# Changes to a minibinder against a Nitrosopumilus SRPBCC protein

The target was an SRPBCC family protein from an unclassified Nitrosopumilus. Its binding site spanned the face and edges of a β-sheet, along with neighboring loops and helical residues.

Target sequence: MTARAPPDRVWSIISNIAGLPAWAAGAKKTTYLSKKRRGVGAARLITFEDGSRVEEHVTSWKAGESYTYVATSGLPVRAYVATISIRGARRGTEITWQSFICADMKEKEFAGFLAFMGSFYDSSLGNLKGLLERPRCK

Starting minibinder, 91 residues: MKLKIGNVEVEIELSEDGKDVSVFIRYEKATDEQKEEIVKVLDEAIEKAKDEAVKELLEFIKELVEDNPDGFIYLHIALKRPPRPYAIIRR

Predicted structure:
Amino acid sequence: MTARAPPDRVWSIISNIAGLPAWAAGAKKTTYLSKKRRGVGAARLITFEDGSRVEEHVTSWKAGESYTYVATSGLPVRAYVATISIRGARRGTEITWQSFICADMKEKEFAGFLAFMGSFYDSSLGNLKGLLERPRCK
Amino acid sequence: MKLKIGNVEVEIELSEDGKDVSVFIRYEKATDEQKEEIVKVLDEAIEKAKDEAVKELLEFIKELVEDNPDGFIYLHIALKRPPRPYAIIRR
Repeated sequence: MTARAPPDRVWSIISNIAGLPAWAAGAKKTTYLSKKRRGVGAARLITFEDGSRVEEHVTSWKAGESYTYVATSGLPVRAYVATISIRGARRGTEITWQSFICADMKEKEFAGFLAFMGSFYDSSLGNLKGLLERPRCK
Repeated sequence: MKLKIGNVEVEIELSEDGKDVSVFIRYEKATDEQKEEIVKVLDEAIEKAKDEAVKELLEFIKELVEDNPDGFIYLHIALKRPPRPYAIIRR
């Protein structure tokens, strides 16, 4: 996805790991589980509109470019590791969100879970693009 | 498999049958040479792995190392039997 905003602005939003309610689909509240608010060792608890809760811990951090995190609770997974990253582009900033997901599910149930996760990423990135491209101050 | 070069630490434990894995990677900064060594260890683990989810997790981690030349990494992740469906999502 490409947003018409400078990389520094995009990074300031995505690097605020407790700022998910501003753009992540269905995120009602995000709080820190760690004293650190950024970088490796930072952790968050996400409460969604439906009452579900997900714990995530940052495992890699490259300031201005990317961070990687693992889900430790709240998803029906054996492993979930994900990276959100940015790269400057001609017309703004390219934003990429990618993950490895392994779950203890039958294939049909897993296909449904993947569709849900894909929709979550698509909706959240759409919201983020809208937030970044809205006029703020002229 | 273990690698320790300066401040770079990598430990990959594959089960004897190649179907369980535990990966530990920690470094604050790695040179291009150190990253080449990390990638070699990951490639050896990928070659020895006997489960597709394990291979794909290791490939994901390899890409993380290759795309993060100056970034801080502290990752500990494991996959245990039995084999499970897996996927990569990329948006």

All structures and binding outcomes here were predicted from models of the interface, and none was measured. Each design was built from and compared with the template, meaning the best design so far, initially the starting minibinder.

## 1. I73S + P82E

Binder Ile73, in strand 4, grazed target Thr59 and Ser60, while loop residue Pro82 had no stable contact. The predicted effect was strongly negative. The binder could no longer be placed reliably on the target, leaving no contacts to interpret. Losing a hydrophobic strand residue or a rigid proline may have unsettled its fold.

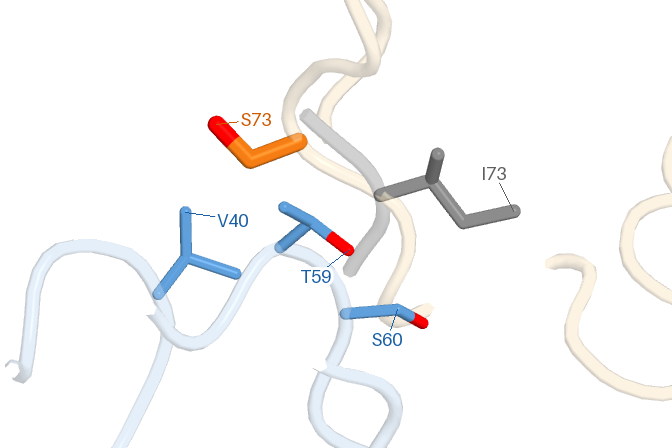
I73S is shown with the old side chain in gray, the new one in orange, and target Val40, Thr59 and Ser60 in blue. The close-ups each come from a single predicted structure, whose polar contacts are dashed; the text follows the consensus of the predictions, so the two can differ.

## 2. E63N + L79F

In binder helix 2, Glu63 lightly touched target Gln98; in strand 4, Leu79 lay against target Arg78, Ala79, Phe100 and Cys102. This pair was expected to reduce affinity. Asn63 made no lasting contact, Phe79 kept only Cys102, and packing against target Val40, Thr59 and Ser60 was lost elsewhere. The larger ring may have fitted poorly and displaced the strand.

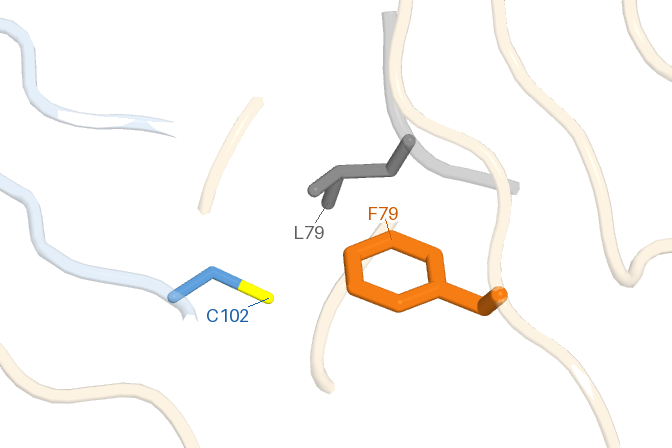
L79F is shown beside target Cys102, with the old binder superimposed on the new pose.

## 3. F60V + E63L

Both changes fell in binder helix 2, where Phe60 covered target Val81, Gln98, Ser99 and Phe100, and Glu63 brushed Gln98. The predicted effect was negative. Val60 reached only Phe100, and Leu63 had no steady partner. Valine was probably too short to cover the sheet as the aromatic ring had.

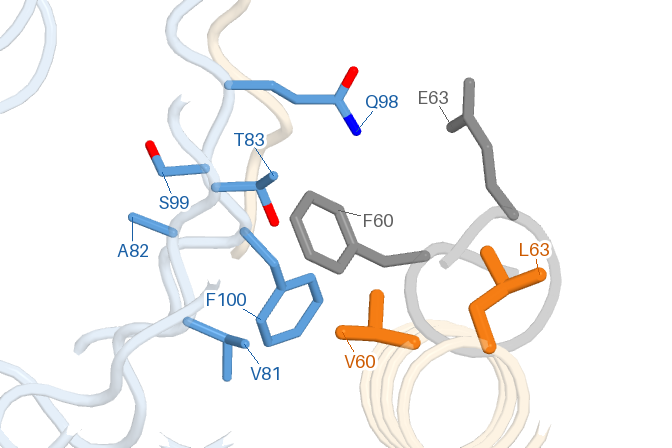
F60V + E63L is shown with target residues including Val81, Gln98, Ser99 and Phe100.

## 4. P69A + Y74D

Binder loop residue Pro69 grazed target Lys62. Tyr74, in binder strand 4, rested on target Val40 and shared a backbone hydrogen bond with Thr59. Together the changes were expected to enhance affinity greatly, and this design became the template.

Asp74 kept both contacts, so the ring appeared dispensable. Ala69 had no stable contact, but neighboring binder Asp70 gained a salt bridge to target Lys62. Removing proline may have let the loop bring those charges together, although neither change was tested alone.

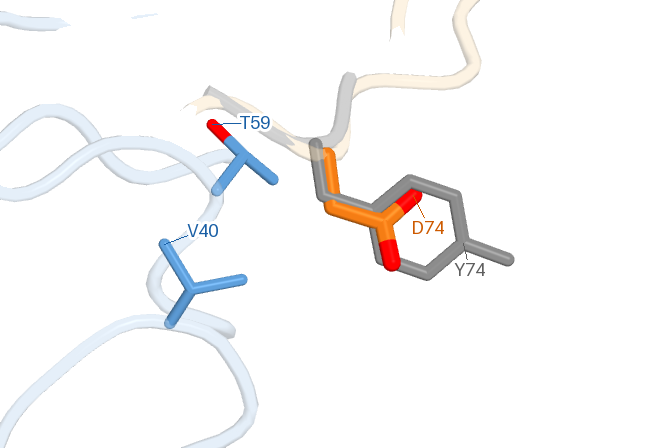
Y74D is shown next to target Val40 and Thr59.

## 5. L64K + L75F

Leu64 of binder helix 2 sat against target Ser60 and Thr68, and Leu75 of strand 4 against target Thr59. The changes had a large negative predicted effect. Lys64 hydrogen-bonded to target Thr83 and Gln98, and Phe75 touched Thr59 and Thr68, but the salt bridge to target Lys62 and a backbone hydrogen bond to Ser60 disappeared. The new contacts apparently could not compensate for losing leucine's packing and loosening the nearby loop.

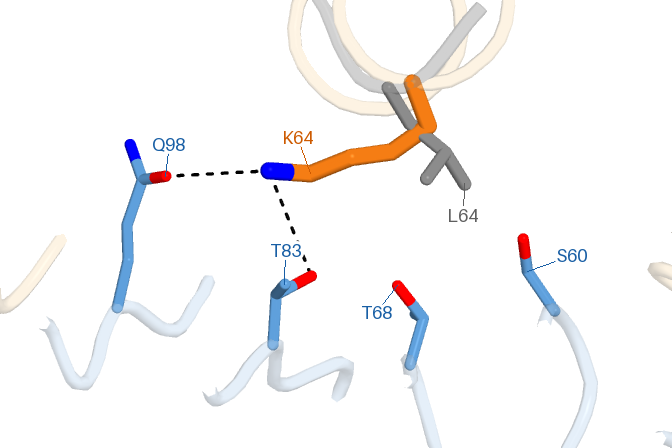
L64K is shown among target Ser60, Thr68, Thr83 and Gln98.

## 6. E59K + R81N

Binder Glu59, in helix 2, had no consistent contact, and loop residue Arg81 just reached target Arg78. The predicted effect was positive, and both changes entered the template. Neither new residue engaged the target steadily, and binder Ile77 lost contact with target Ala79, so the contacts did not explain the gain. Relief of repulsion between the two arginines was one possibility.

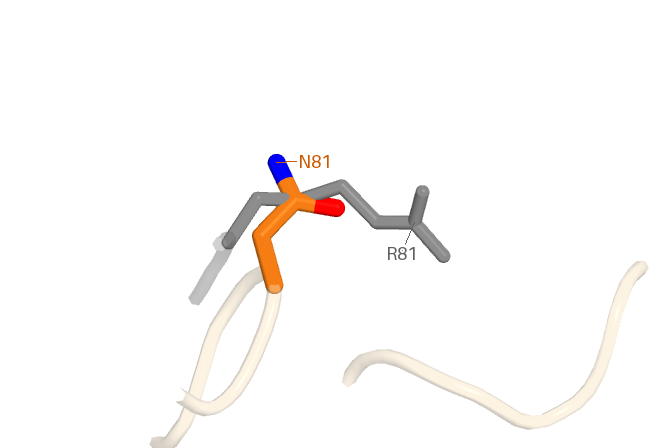
R81N is shown with no target residue near enough to draw.

## 7. L64I + D74E

Binder Leu64 contacted target Ser60 and Thr68, while binder Asp74 paired through its backbone with target Thr59. Predicted affinity was essentially unchanged, and the template was retained. Ile64 lightly touched target Ser60, Thr68, Val81 and Thr83, and Glu74 preserved the backbone bond. Keeping one position aliphatic and the other acidic probably made these changes tolerable.

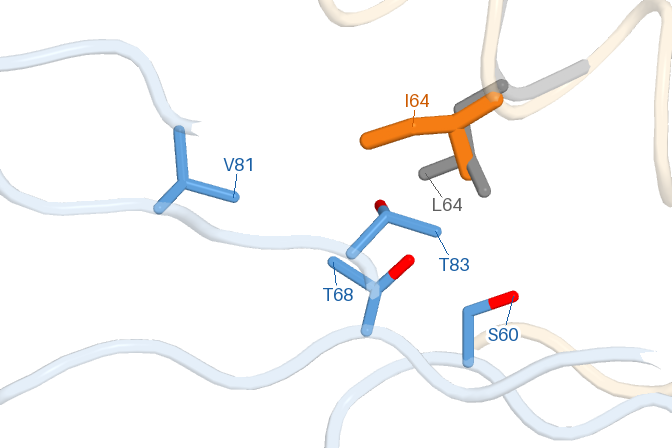
L64I is shown with target Ser60, Thr68, Val81 and Thr83.

## 8. I89F + R90M

In binder strand 5, Ile89 paired with the backbone of target Ser99 and nestled among Ile101, Leu114, Met117 and Tyr121. Binder Arg90 hydrogen-bonded to target Gln98. Replacing both was expected to reduce affinity sharply.

Phe89 kept the backbone bond and touched target Met117, Gly118 and Tyr121, but lost Ile101 and Leu114. Met90 lay against target Thr96 and Gln98 without the hydrogen bond. A poorer fit between the target's sheet and helix, the missing polar contact, or both could have been responsible.

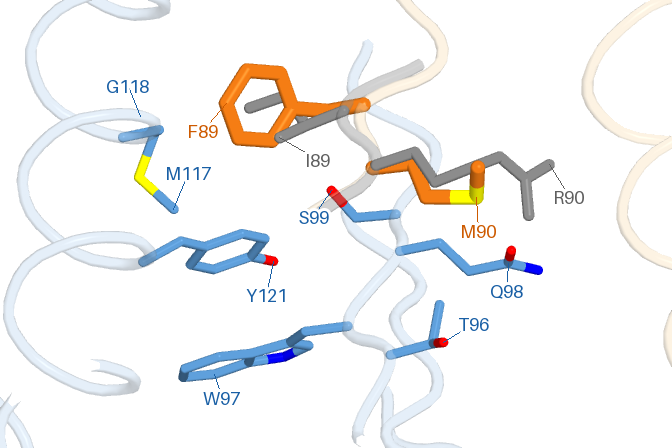
I89F + R90M is shown with target residues including Thr96, Gln98, Met117 and Tyr121.

## 9. L57I + P83W

Binder Leu57, in helix 2, leaned on target Phe100, and loop residue Pro83 skimmed target Cys102. A strongly negative effect was predicted. Ile57 added contact with target Val81 and Trp83 found no stable partner, while contacts with target Ser60, Trp61 and Lys62 were lost elsewhere. A β-branched residue in the helix or a bulky one in the loop may have shifted the binder.

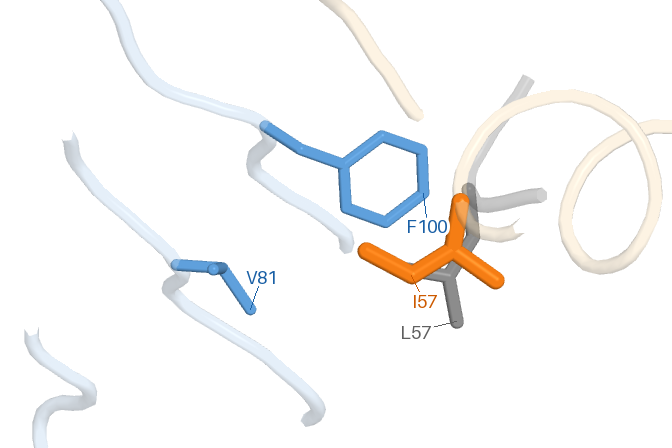
L57I is shown beside target Val81 and Phe100.

## 10. F72E + P83G

Phe72, in binder strand 4, touched target Val40 and used its backbone to bond with Ser60's neighbor Trp61. Binder Pro83 grazed target Cys102. The pair was expected to enhance affinity and was carried into the template.

Glu72 kept the old contacts and added a backbone hydrogen bond to target Ser60. Gly83 had no steady contact, but binder Arg84 gained a salt bridge to target Asp104, and binder Ile73 settled against Ser60. Glutamate's methylene groups may have supplied enough packing while its charged tip suited the solvent, and glycine may have freed the loop to reposition Arg84.

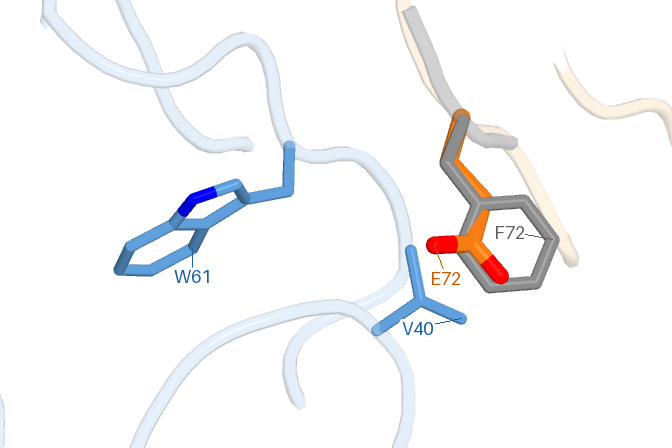
F72E is shown near target Val40 and Trp61.

## 11. N68Q + E72F

Binder loop residue Asn68 hydrogen-bonded to target Ser60 and lay against Lys62; binder Glu72 contacted target Val40, Ser60 and Trp61. Here the predicted effect was negative. All those contacts survived, and Gln68 added a hydrogen bond to target Ser66, so they offered no explanation. The result was consistent with a preference for a polar residue at binder position 72, though the longer amide could also have carried a cost.

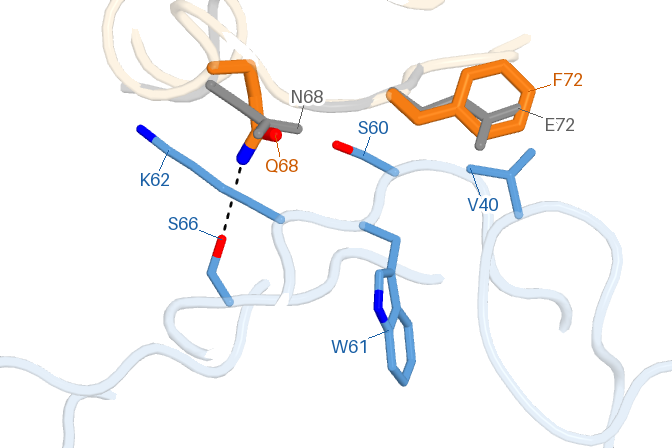
N68Q + E72F is shown with target Val40, Ser60, Trp61, Lys62 and Ser66.

## 12. F60S + I88A

Binder Phe60 spanned target Val81, Ala82, Gln98, Ser99 and Phe100, and Ile88 in binder strand 5 also pressed on Phe100. These changes were expected to reduce affinity. Ser60 of the binder only brushed Phe100, and Ala88 made marginal contact with Ser99 and Phe100. As in design 3, smaller side chains probably left this largely hydrophobic patch poorly covered.

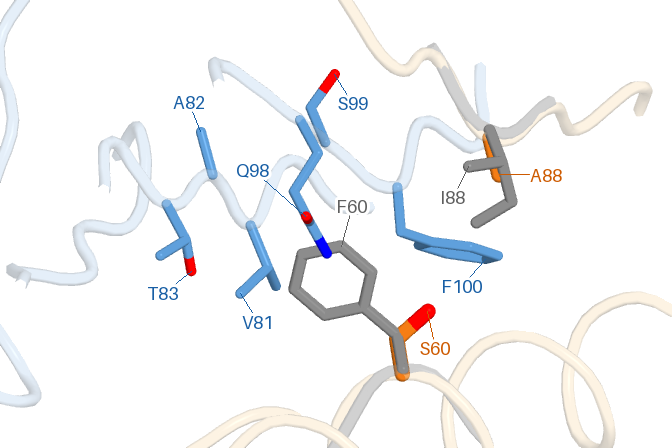
F60S + I88A is shown with target residues including Val81, Ala82, Ser99 and Phe100.

## 13. L64H + I89Q

Binder Leu64 rested on target Ser60 and Thr68, while binder Ile89 occupied the hydrophobic groove between target Ile101 and the helix. The predicted effect was large and negative. His64 hydrogen-bonded to Ser60 but lost Thr68. Gln89 left the groove for target Thr96 and Gln98 and lost the backbone bond to Ser99. A polar amide likely suited the groove poorly, although histidine may have contributed too.

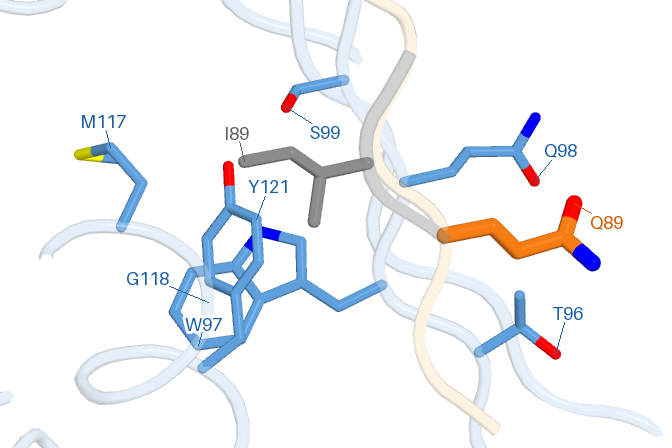
I89Q is shown with target residues including Thr96, Gln98, Ser99 and Tyr121.

## 14. A53M + A87N

Ala53 in binder helix 2 lightly touched target Phe100 and Cys102. Ala87 in binder strand 5 paired with the backbone of target Ile101 and faced Phe110 and Leu114. Enlarging both was expected to reduce affinity.

Met53 made fuller contact with Phe100 and Cys102, but binder Glu56 and Leu79 lost their respective contacts with them, suggesting crowding. Asn87 kept alanine's contacts, perhaps at the cost of placing an amide against nonpolar side chains.

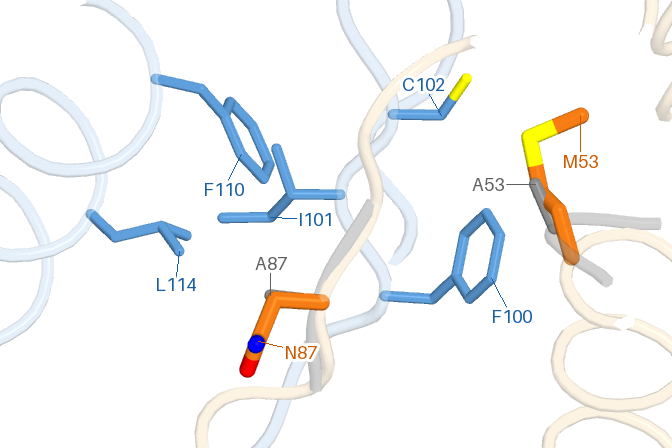
A53M + A87N is shown with target Phe100, Ile101, Cys102, Phe110 and Leu114.

## 15. E72K + A78R

In binder strand 4, Glu72 contacted target Val40, Ser60 and Trp61, and Ala78 grazed target Arg78 and Ala79. The predicted effect was roughly neutral, leaving the template in place. Lys72 kept those contacts despite approaching the like charge of target Lys36, and the new arginine only skimmed target Arg78. A long, flexible polar side chain seemed to matter more at position 72 than the sign of its charge.

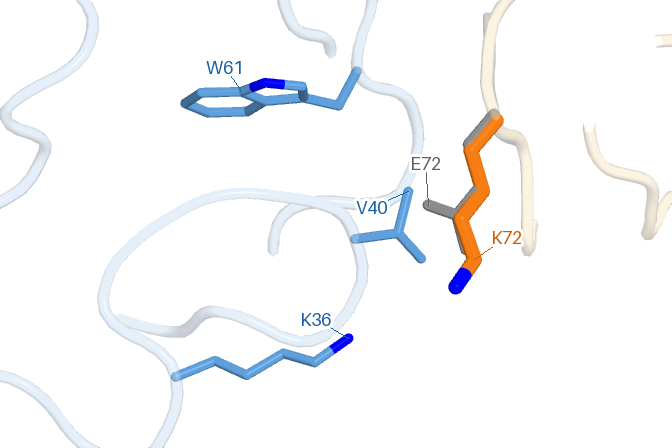
E72K is shown near target Lys36, Val40 and Trp61.

## 16. E72D + I77G

The side chain of binder Glu72 lay against target Val40, and that of Ile77, also in strand 4, against target Val81. Shortening both was expected to reduce affinity substantially. Asp72 retained its backbone bonds but lost Val40, and Gly77 had no lasting contact. Besides the lost packing, glycine's flexibility may have destabilized the strand.

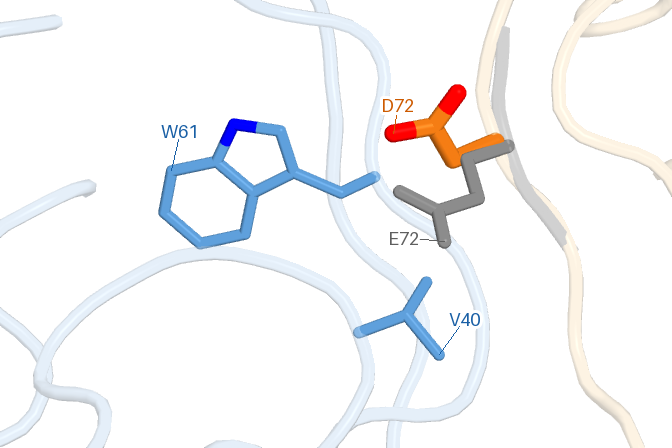
E72D is shown beside target Val40 and Trp61.

## 17. E72W + I89Y

Binder Glu72 met target Val40, Ser60 and Trp61, while binder Ile89 sat among target Ile101, Leu114, Met117 and Tyr121. The predicted effect was strongly negative. Both aromatics preserved these contacts, and Tyr89 added target Gly118 and a hydrogen bond to the backbone of Leu114. However, binder Ile73 and Arg91 lost packing against target Ser60 and Asp122, respectively. The bulky rings may have strained the fit around them.

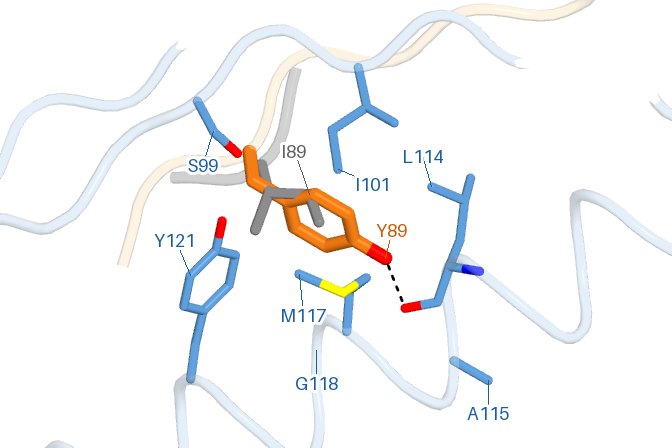
I89Y is shown with target residues including Ile101, Leu114, Gly118 and Tyr121.

## The final design and what the predictions favored

Design 10 was the best overall. It carried E59K + P69A + F72E + Y74D + R81N + P83G, which together were expected to enhance affinity greatly over the start, and its interface was modeled with confidence.

Final sequence: MKLKIGNVEVEIELSEDGKDVSVFIRYEKATDEQKEEIVKVLDEAIEKAKDEAVKELLKFIKELVEDNADGEIDLHIALKNPGRPYAIIRR

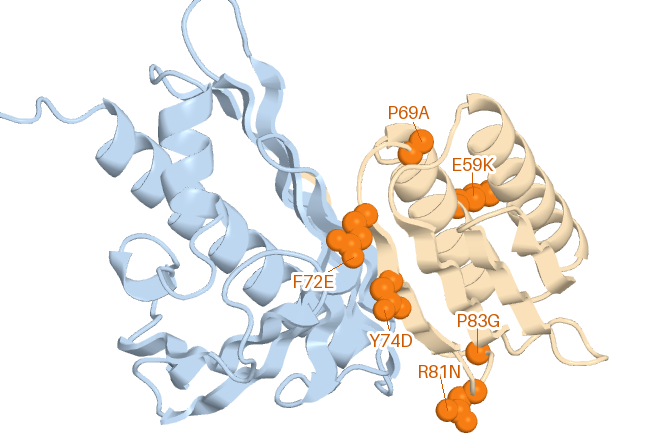
The final complex is shown with the target in pale blue, the binder in pale orange, and side chains that differ from the start as orange spheres.

The predictions favored a binder that paired backbones with the target in two places: binder positions 72 and 74 with target Trp61 and Thr59, and binder positions 85, 87, 89 and 91 with target Ala103, Ile101, Ser99 and Trp97. Side-chain preferences were less certain, because changes always came in pairs.

Well-fitted hydrophobic residues appeared to carry the interface. Aromatic binder Phe60 and aliphatic Leu57, Ile77, Leu79 and Ile88 covered the sheet around target Val81 and Phe100, while binder Ala87 and Ile89 fitted against the target's helix. Binder position 64 suited leucine or isoleucine. At the rim, the models favored a long polar side chain at binder position 72, an acidic one at 74, and loops that allowed binder Asp70 and Arg84 to form salt bridges with target Lys62 and Asp104.

The binder changes to avoid, by these predictions, were shrinking positions 60, 77 or 88, putting polar groups at 64, 87 or 89, and placing aromatic rings at 72, 79 or 89.